Interviewer: The target is a Flavobacterium sigma 54 modulation/S30EA-like ribosomal protein, or possibly one domain of it: MQIQYNISNIGEEDQRIVERLDDLFNSNLSRFTEKITRLEVHLSDENSHKEGQNDKRCMLEARIAGVSPIAVTSQASSFDEASKIASGKLKNKLDTIFDKLKN

The starting nanobody, numbered sequentially, is: QVQLVESGGGLVQAGGSLRLSCTASGRTSGIYEMAWFRQAPGKEREFLATVGWSSGSTYYMDSVKGRFTISRDKGKNTVYLQMDSLKPEDTAVYYCTAEDLDNPEDDYWGQGTQVTVSS

Co-folded model of the target and the binder:
């Protein structure tokens, strides 16, 4: 599984974030790593010049051969939390999609 | 369209327990995840817990971990939130949500159920 990061408005976020997220995504999506050719990770800060909470956004898009791209999004107070929630959503979405295909 | 109806809210004393239910109806076959949120007066909505519909995998926010338990019954299209060791700060409107394969931009929300914890 190749992981591609697109990060915008991250500011002075921890430079180790990519390492932590690599571990997170490979762990949480371990059942699908042979099916996912590429995971696109989009991180953005949705705070448009006003004080806000839950303004960190993570969008995940999974590319699987022969399947339309599968995407999920989440928002949280940190990129780590948003990414954890989004990876769980993607896992649950893939579990459901592949469970239906076994019928 | 998916419709979500919460129930089980009410008044309870601190230290008590309450079990919330949320039943999904309509086009439910595409649901892949259900979750609970809450909103206290004057605060933003707070995510609490989620359950994967196929696998039953759960995730909890630290604020409720160990006190709240999310579960689901696929046969009844129902998700539950068991709330134990309740505190006055748990007073809020509790919302059920569902994520659907066919509606990736919007999740479905219930009307909410009031939980009031008195000291």
């Amino acid at each position: 599984m190749q992981i591609q990061y697109n990060i915008s408005n991250i500011g002075e976020e921890d430079q180790r974030i990519v390492e932590r997220l690599d571990d997170l995504f490979n762990s949480n999506l371990s059942r699908f790593t042979e099916k996912i050719t590429r995971l696109e990770v989009h991180l953005s800060d949705e705070n448009s010049h006003k004080e806000g909470q839950n303004d960190k956004r993570c969008m995940l898009e999974a590319r699987i051969a022969g399947v339309s791209p599968i995407a999920v999004t989440s928002q949280a107070s940190s990129f780590d939390e948003a990414s954890k929630i989004a990876s769980g959503k993607l896992k649950n979405k893939l579990d459901t999609i592949f469970d239906k295909l076994k019928n | 369209q998916v419709q979500l109806v919460e129930s089980g809210g009410g008044l309870v004393q601190a230290g008590g327990s309450l079990r919330l239910s949320c039943t999904a109806s309509g086009r439910t076959s595409g649901i892949y995840e259900m979750a609970w949120f809450r909103q206290a007066p004057g605060k933003e909505r707070e995510f609490l817990a989620t359950v994967g519909w196929s696998s039953g995998s759960t995730y909890y926010m630290d604020s409720v971990k160990g006190r709240f338990t999310i579960s689901r019954d696929k046969g009844k299209n129902t998700v539950y939130l068991q709330m134990d060791s309740l505190k006055p700060e748990d007073t809020a409107v509790y919302y059920c949500t569902a994520e659907d394969l066919d509606n990736p931009e919007d999740d479905y929300w219930g009307q909410g159920t009031q939980v009031t914890v008195s000291s």

Designer: All structures and outcomes here come from computation, with nothing measured in an assay.

Interviewer: I need a binder at least as good as the starting one. Does Ser54Ala clear that bar?

Designer: Yes, it is predicted to roughly match it. In CDR2, alanine rests against the target's Asp95 and Thr96 just as serine does, so the serine hydroxyl seems to add little. The starting design stays.

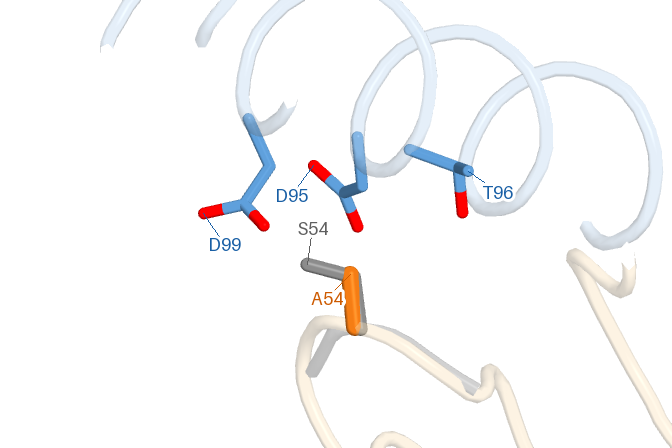
Ser54Ala beside the target's Asp95, Thr96 and Asp99, with the old side chain gray, the new one orange and target residues blue. These views use one predicted model apiece and draw its polar contacts as dashes; the description keeps to bonds found in a majority of the models.

Interviewer: Judge Ser29Gly+Ser54Asn+Glu99Asp: does binding drop?

Designer: Yes, predicted binding drops. Gly29 in CDR1 keeps the backbone hydrogen bond to the target's Lys100, and the shorter acid in CDR3 keeps the salt bridge to its Lys89. Asn54 trades contact with the target's Asp95 for a hydrogen bond to Thr96. These contacts don't explain the decline, and the trio is set aside.

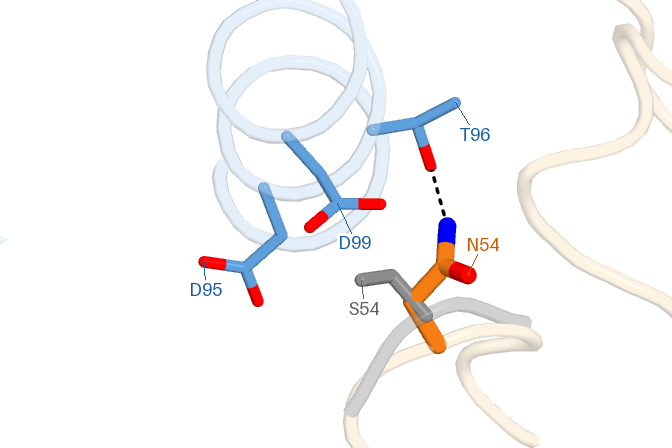
Ser54Asn with the target's Asp95, Thr96 and Asp99.

Interviewer: Verdict on Gly52Glu?

Designer: Highly detrimental in the prediction, which no longer places the nanobody reliably. Gly52 in CDR2 only grazes the target's Asn92. There may be no room for a side chain so near that helix.

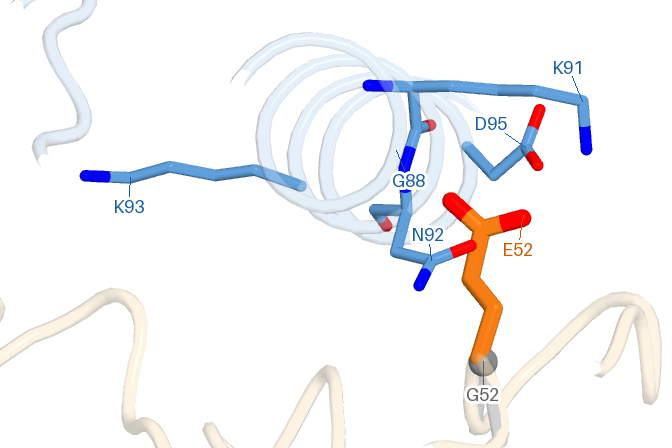
Gly52Glu overlaid on the earlier pose, near the target's Lys91, Asn92 and Asp95.

Interviewer: Explain what Gly30Ile+Tyr32Ile+Val51Met does to binding.

Designer: It severely impairs predicted binding, leaving the complex uncertain. Tyr32 in CDR1 normally lies across the target's Asn92, Lys93 and Thr96, while Gly30 and Val51 make little or no contact. Losing that broad ring is a plausible cause, though the mutations can't be separated.

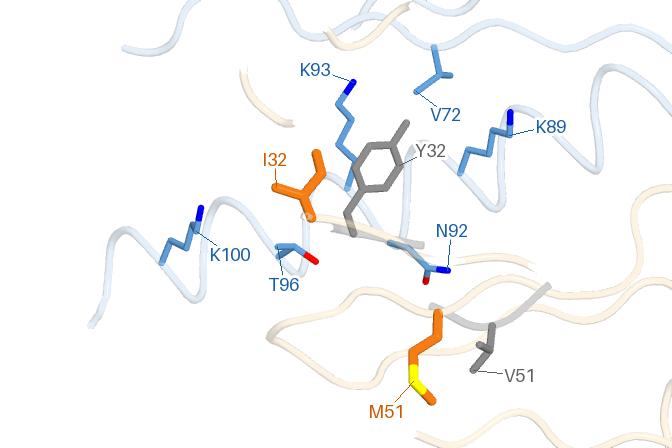
Tyr32Ile and Val51Met with the target's Asn92, Lys93 and Thr96.

Interviewer: Is complex formation favored or disfavored by Thr50Asn?

Designer: Favored, according to the prediction, and this becomes the best design so far. Neither residue at this CDR2 position touches the target consistently, so direct contacts don't account for the gain.

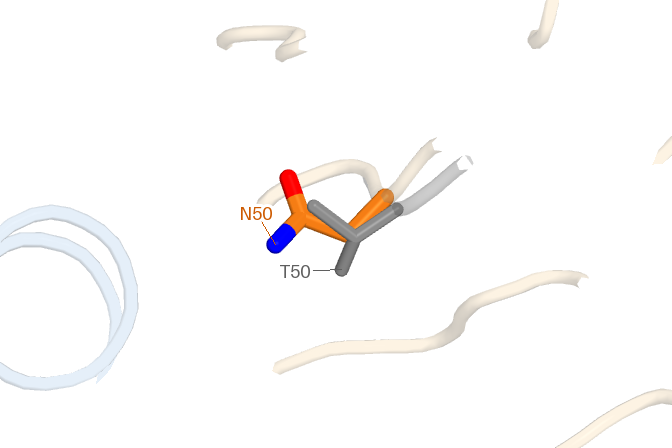
Thr50Asn, with no target residue close enough to draw.

Interviewer: Does Gly30Tyr+Gly52Tyr+Ser55Asn improve binding, or is it a liability?

Designer: It's a major predicted liability, with no dependable binding arrangement. Beforehand, Gly30 skims the target's Lys100, Gly52 its Asn92, and Ser55 its Lys91, Asn92 and Asp95. Large rings replacing glycines could crowd the helix or distort the loops.

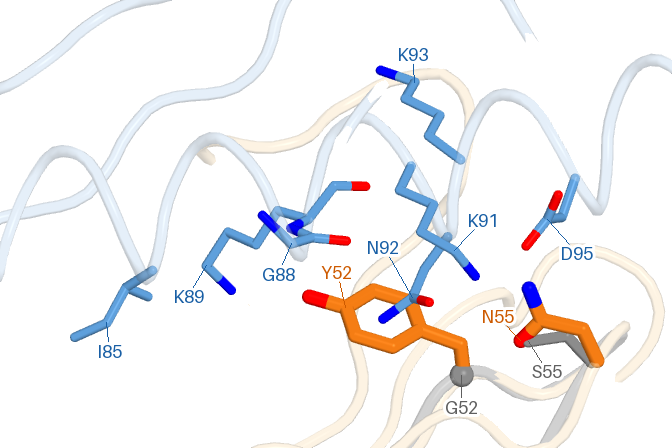
Gly52Tyr and Ser55Asn overlaid on the earlier pose, near the target's Lys91, Asn92 and Asp95.

Interviewer: Is Glu33Asp at least as good as the best design so far?

Designer: No, it is predicted to fall short. Glu33 in CDR1 forms a salt bridge with the target's Lys89 and a hydrogen bond with its Asn92. Aspartate keeps only the hydrogen bond, presumably because it is a carbon shorter. The binder's Ser54 also loses contact with the target's Asp95.

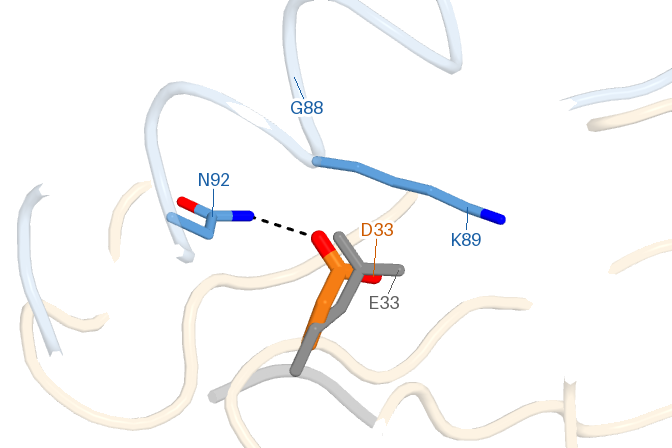
Glu33Asp with the target's Gly88, Lys89 and Asn92.

Interviewer: Judge Ser29Gln+Gly52Leu+Tyr59Asn: does binding drop?

Designer: Yes, steeply in the model, which cannot settle on a complex. Tyr59 in CDR2 had hydrogen-bonded to the target's Glu81 and leaned on Lys84 and Ile85, a span asparagine is unlikely to cover. Filling position 52 could also be responsible, as could disturbing Ser29's backbone bond to the target's Lys100.

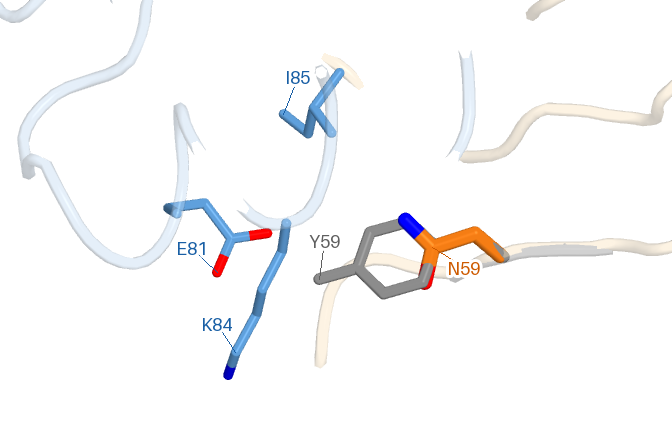
Tyr59Asn overlaid on the earlier pose, near the target's Glu81, Lys84 and Ile85.

Interviewer: Verdict on Glu33His?

Designer: Strongly detrimental, as modelled. Histidine keeps the hydrogen bond to the target's Asn92 and touches Lys89, but the salt bridge is gone. Lost charge pairing and a bulkier ring may both contribute.

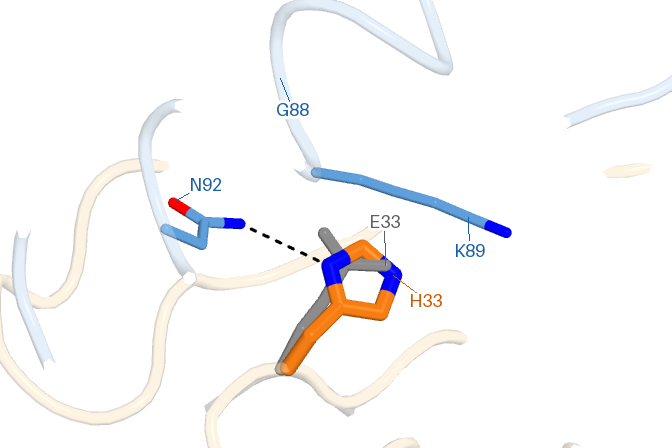
Glu33His with the target's Gly88, Lys89 and Asn92.

Interviewer: Explain what Gly30Gln+Glu33Leu+Gly52Leu does to binding.

Designer: It badly impairs predicted binding, and no trustworthy placement emerges. Leucine cannot make Glu33's polar bonds to the target's Lys89 and Asn92, and both glycines gain bulk close to the helix. Any of these could matter.

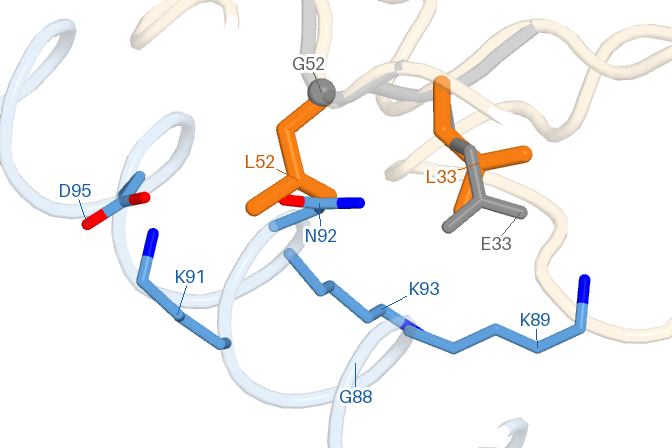
Glu33Leu and Gly52Leu overlaid on the earlier pose, near the target's Lys89 and Asn92.

Interviewer: Is complex formation favored or disfavored by Ser54Thr?

Designer: Favored in the prediction. In the best design so far, serine touches only the target's Asp95. Threonine keeps that contact, reaches the target's Asp99 and hydrogen-bonds to Thr96. Its extra methyl may fill space and orient the hydroxyl. It is carried forward alongside Asn50.

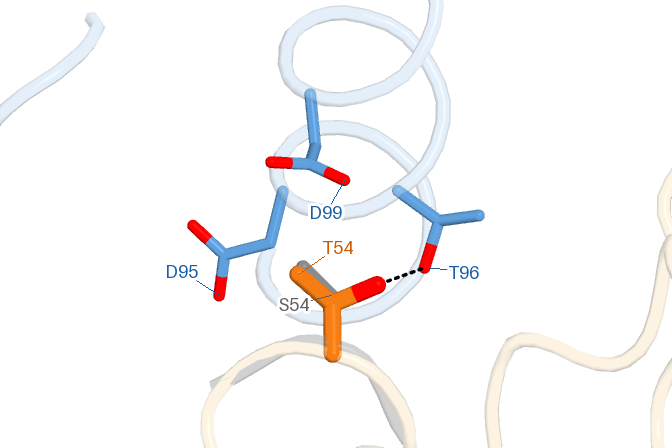
Ser54Thr with the target's Asp95, Thr96 and Asp99.

Interviewer: Does Glu33Asn improve binding, or is it a liability?

Designer: It's a predicted liability, so Glu33 stays. The neutral amide preserves the hydrogen bond to the target's Asn92 but gives up the salt bridge to Lys89. The binder's Glu99 adds contact with that lysine, apparently without making up the difference.

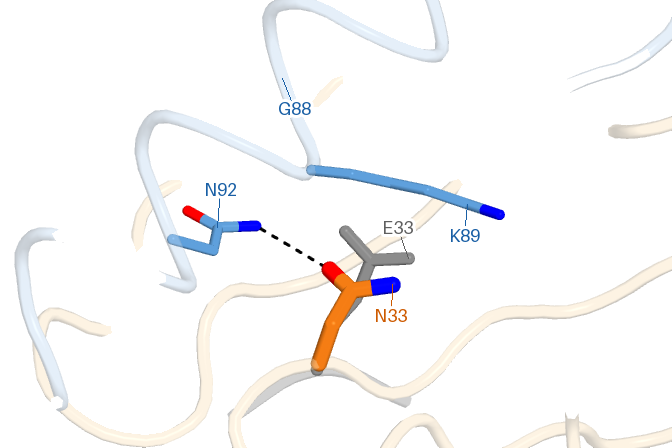
Glu33Asn with the target's Gly88, Lys89 and Asn92.

Interviewer: Does Glu33Asn+Thr58Pro+Glu99Gln reach the bar set by the best design so far?

Designer: Yes, it is predicted to surpass it, and all three mutations are kept. Both residues lose their salt bridges to the target's Lys89, though Gln99 still rests against it and Asn33 hydrogen-bonds to Asn92. Pro58 in CDR2 makes no lasting contact, and Thr54 leaves the target's Asp95.

The framework gains contacts: Phe37 meets the target's Ile85, Glu44 meets its Ser77, and Phe47 forms a backbone hydrogen bond with its Glu81. A subtly different seating may offset the lost bridges. Since Glu33Asn alone is unfavorable, its effect seems to depend on the accompanying mutations, whose shares can't be separated.

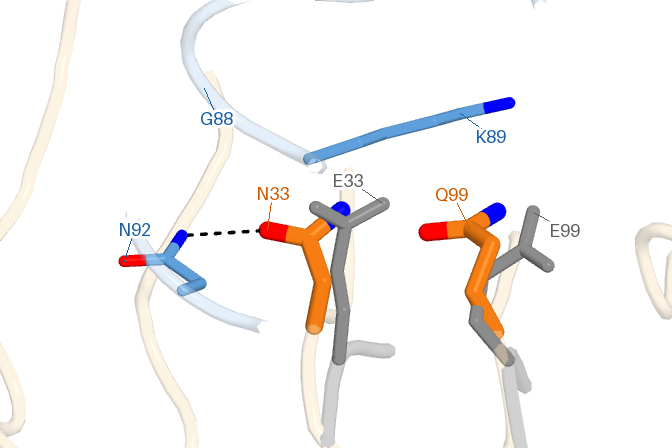
Glu33Asn and Glu99Gln with the target's Gly88, Lys89 and Asn92.

Interviewer: Judge Gln99Arg: does binding drop?

Designer: Yes, predicted binding drops sharply, and the nanobody's position becomes uncertain. Glutamine sits against the target's Lys89, where a longer, positive arginine probably brings repulsion and crowding.

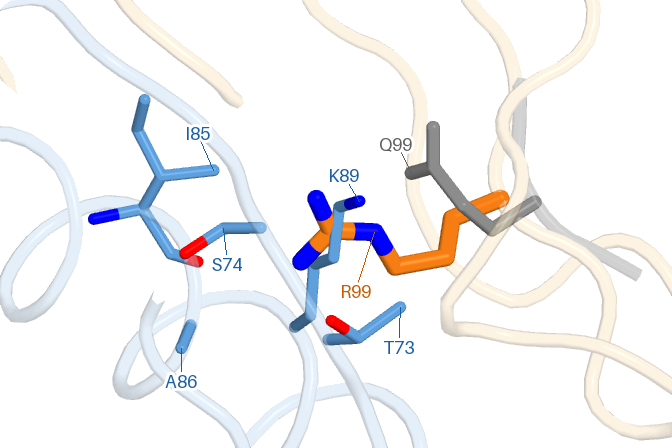
Gln99Arg overlaid on the earlier pose, near the target's Ile85 and Lys89.

Interviewer: Verdict on Tyr59Pro?

Designer: Very detrimental, by the prediction. Proline loses tyrosine's contact with the target's Lys84, and the nanobody shifts. Thr54 and Ser57 lose their hydrogen bonds to the target's Thr96 and Lys91, and Met61 parts from its Lys84. Removing the ring while constraining the backbone probably unsettles this whole stretch.

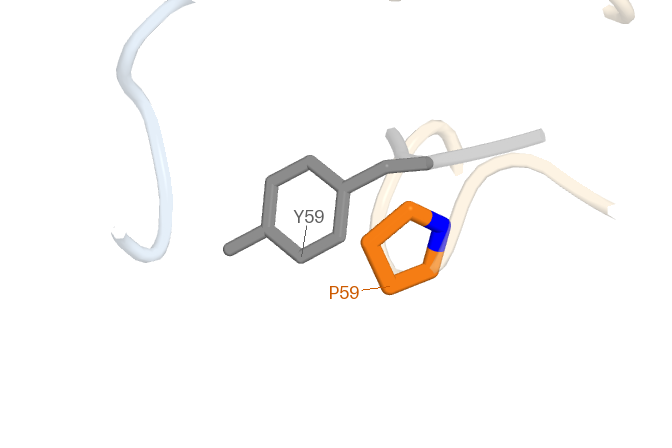
Tyr59Pro with the old binder overlaid on the new pose and no target residue close enough to draw.

Interviewer: Explain what Gly52Tyr+Thr54Lys+Leu101Met does to binding.

Designer: It greatly impairs predicted binding, with no credible complex. The design enlarges Gly52, removes the Thr54 hydroxyl that bonds to the target's Thr96, and replaces CDR3's Leu101, which nestles against the target's Lys93, Ile97 and Lys100. Methionine is still hydrophobic and may be the mildest change, but nothing isolates it.

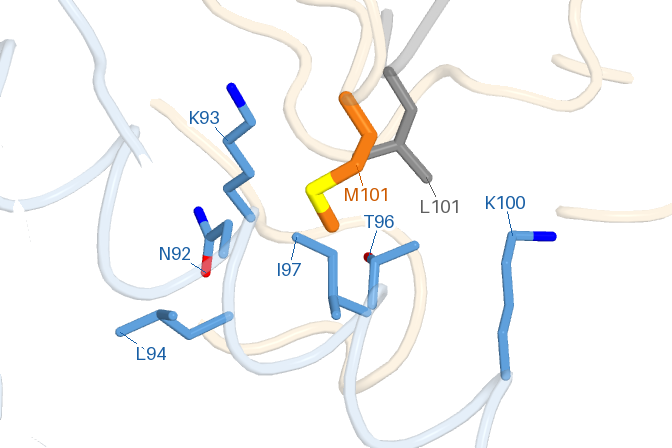
Leu101Met overlaid on the earlier pose, near the target's Lys93, Ile97 and Lys100.

Interviewer: Is complex formation favored or disfavored by Asn33Asp+Asn50Trp+Leu101Asp?

Designer: Heavily disfavored in the model, which finds no convincing fit. Asn50 now lies just within reach of the target's Ile85, Gly88, Lys89 and Asn92, so tryptophan may be too big. Asp101 puts a charge beside the target's hydrophobic Ile97, and Asp33 charges the partner of its Asn92. The cause remains unresolved.

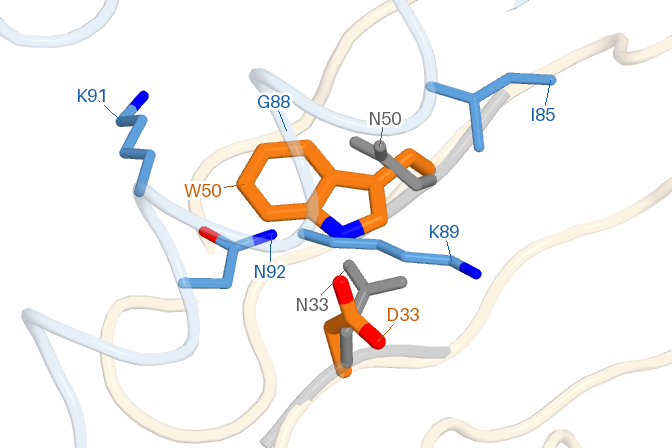
Asn50Trp and Asn33Asp overlaid on the earlier pose, near the target's Ile85, Lys89 and Asn92.

Interviewer: Does Val51Leu improve binding, or is it a liability?

Designer: Neither; it is predicted to be about neutral. Both hydrophobic residues only brush the target's Asn92 from CDR2, so the extra carbon seems to offer little. Valine stays.

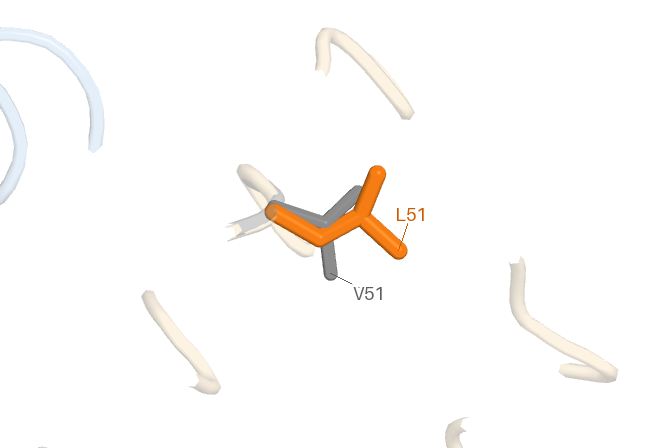
Val51Leu, with no target residue close enough to draw.

Interviewer: Which design is best overall?

Designer: The one carrying Glu33Asn+Thr50Asn+Ser54Thr+Thr58Pro+Glu99Gln, with a confidently modelled interface and far better predicted binding than the start: QVQLVESGGGLVQAGGSLRLSCTASGRTSGIYNMAWFRQAPGKEREFLANVGWTSGSPYYMDSVKGRFTISRDKGKNTVYLQMDSLKPEDTAVYYCTAQDLDNPEDDYWGQGTQVTVSS

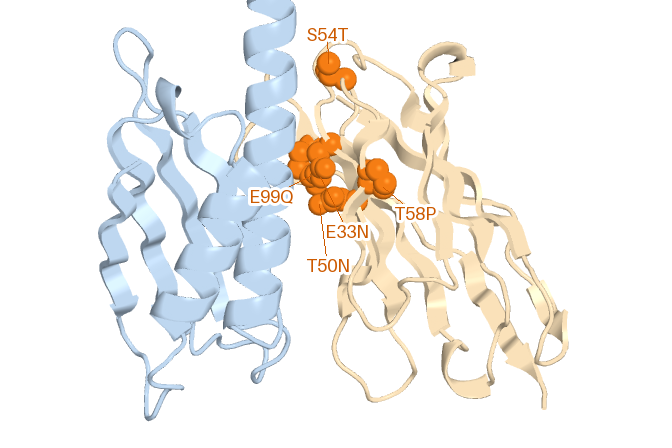
The final complex, with the target pale blue, the binder pale orange and the mutated side chains as orange spheres.

Interviewer: What does this target want from a binder?

Designer: The predictions favor broad coverage of its helix from Glu81 to Lys100. The binder's aromatic Tyr32 lies over the target's Lys89, Asn92, Lys93 and Thr96, while hydrophobic Leu101 meets Ile97 and the neighboring lysines. The rings of Phe37, Phe47 and Tyr59, together with Met61, cover the target's Glu81, Lys84 and Ile85. Framework residues Glu44 and Arg45 add hydrogen bonds to the target's loop at Asn54.

Small polar side chains suit the rest: Asn33 bonds to the target's Asn92, Thr54 to its Thr96 and Ser57 to its Lys91. Asn50 is favored for reasons the contacts leave open. The target's Lys89 has an acidic partner throughout the best designs, initially the binder's Glu33 and Glu99 and finally its Asp107. Neutral Asn33 is favored only in the company of Pro58 and Gln99.

The predictions argue against replacing Glu33 on its own, putting arginine at binder position 99 or putting proline at 59. They also favor keeping Gly52, since every design that enlarges it fares far worse, although only glutamate appears there as a single mutation.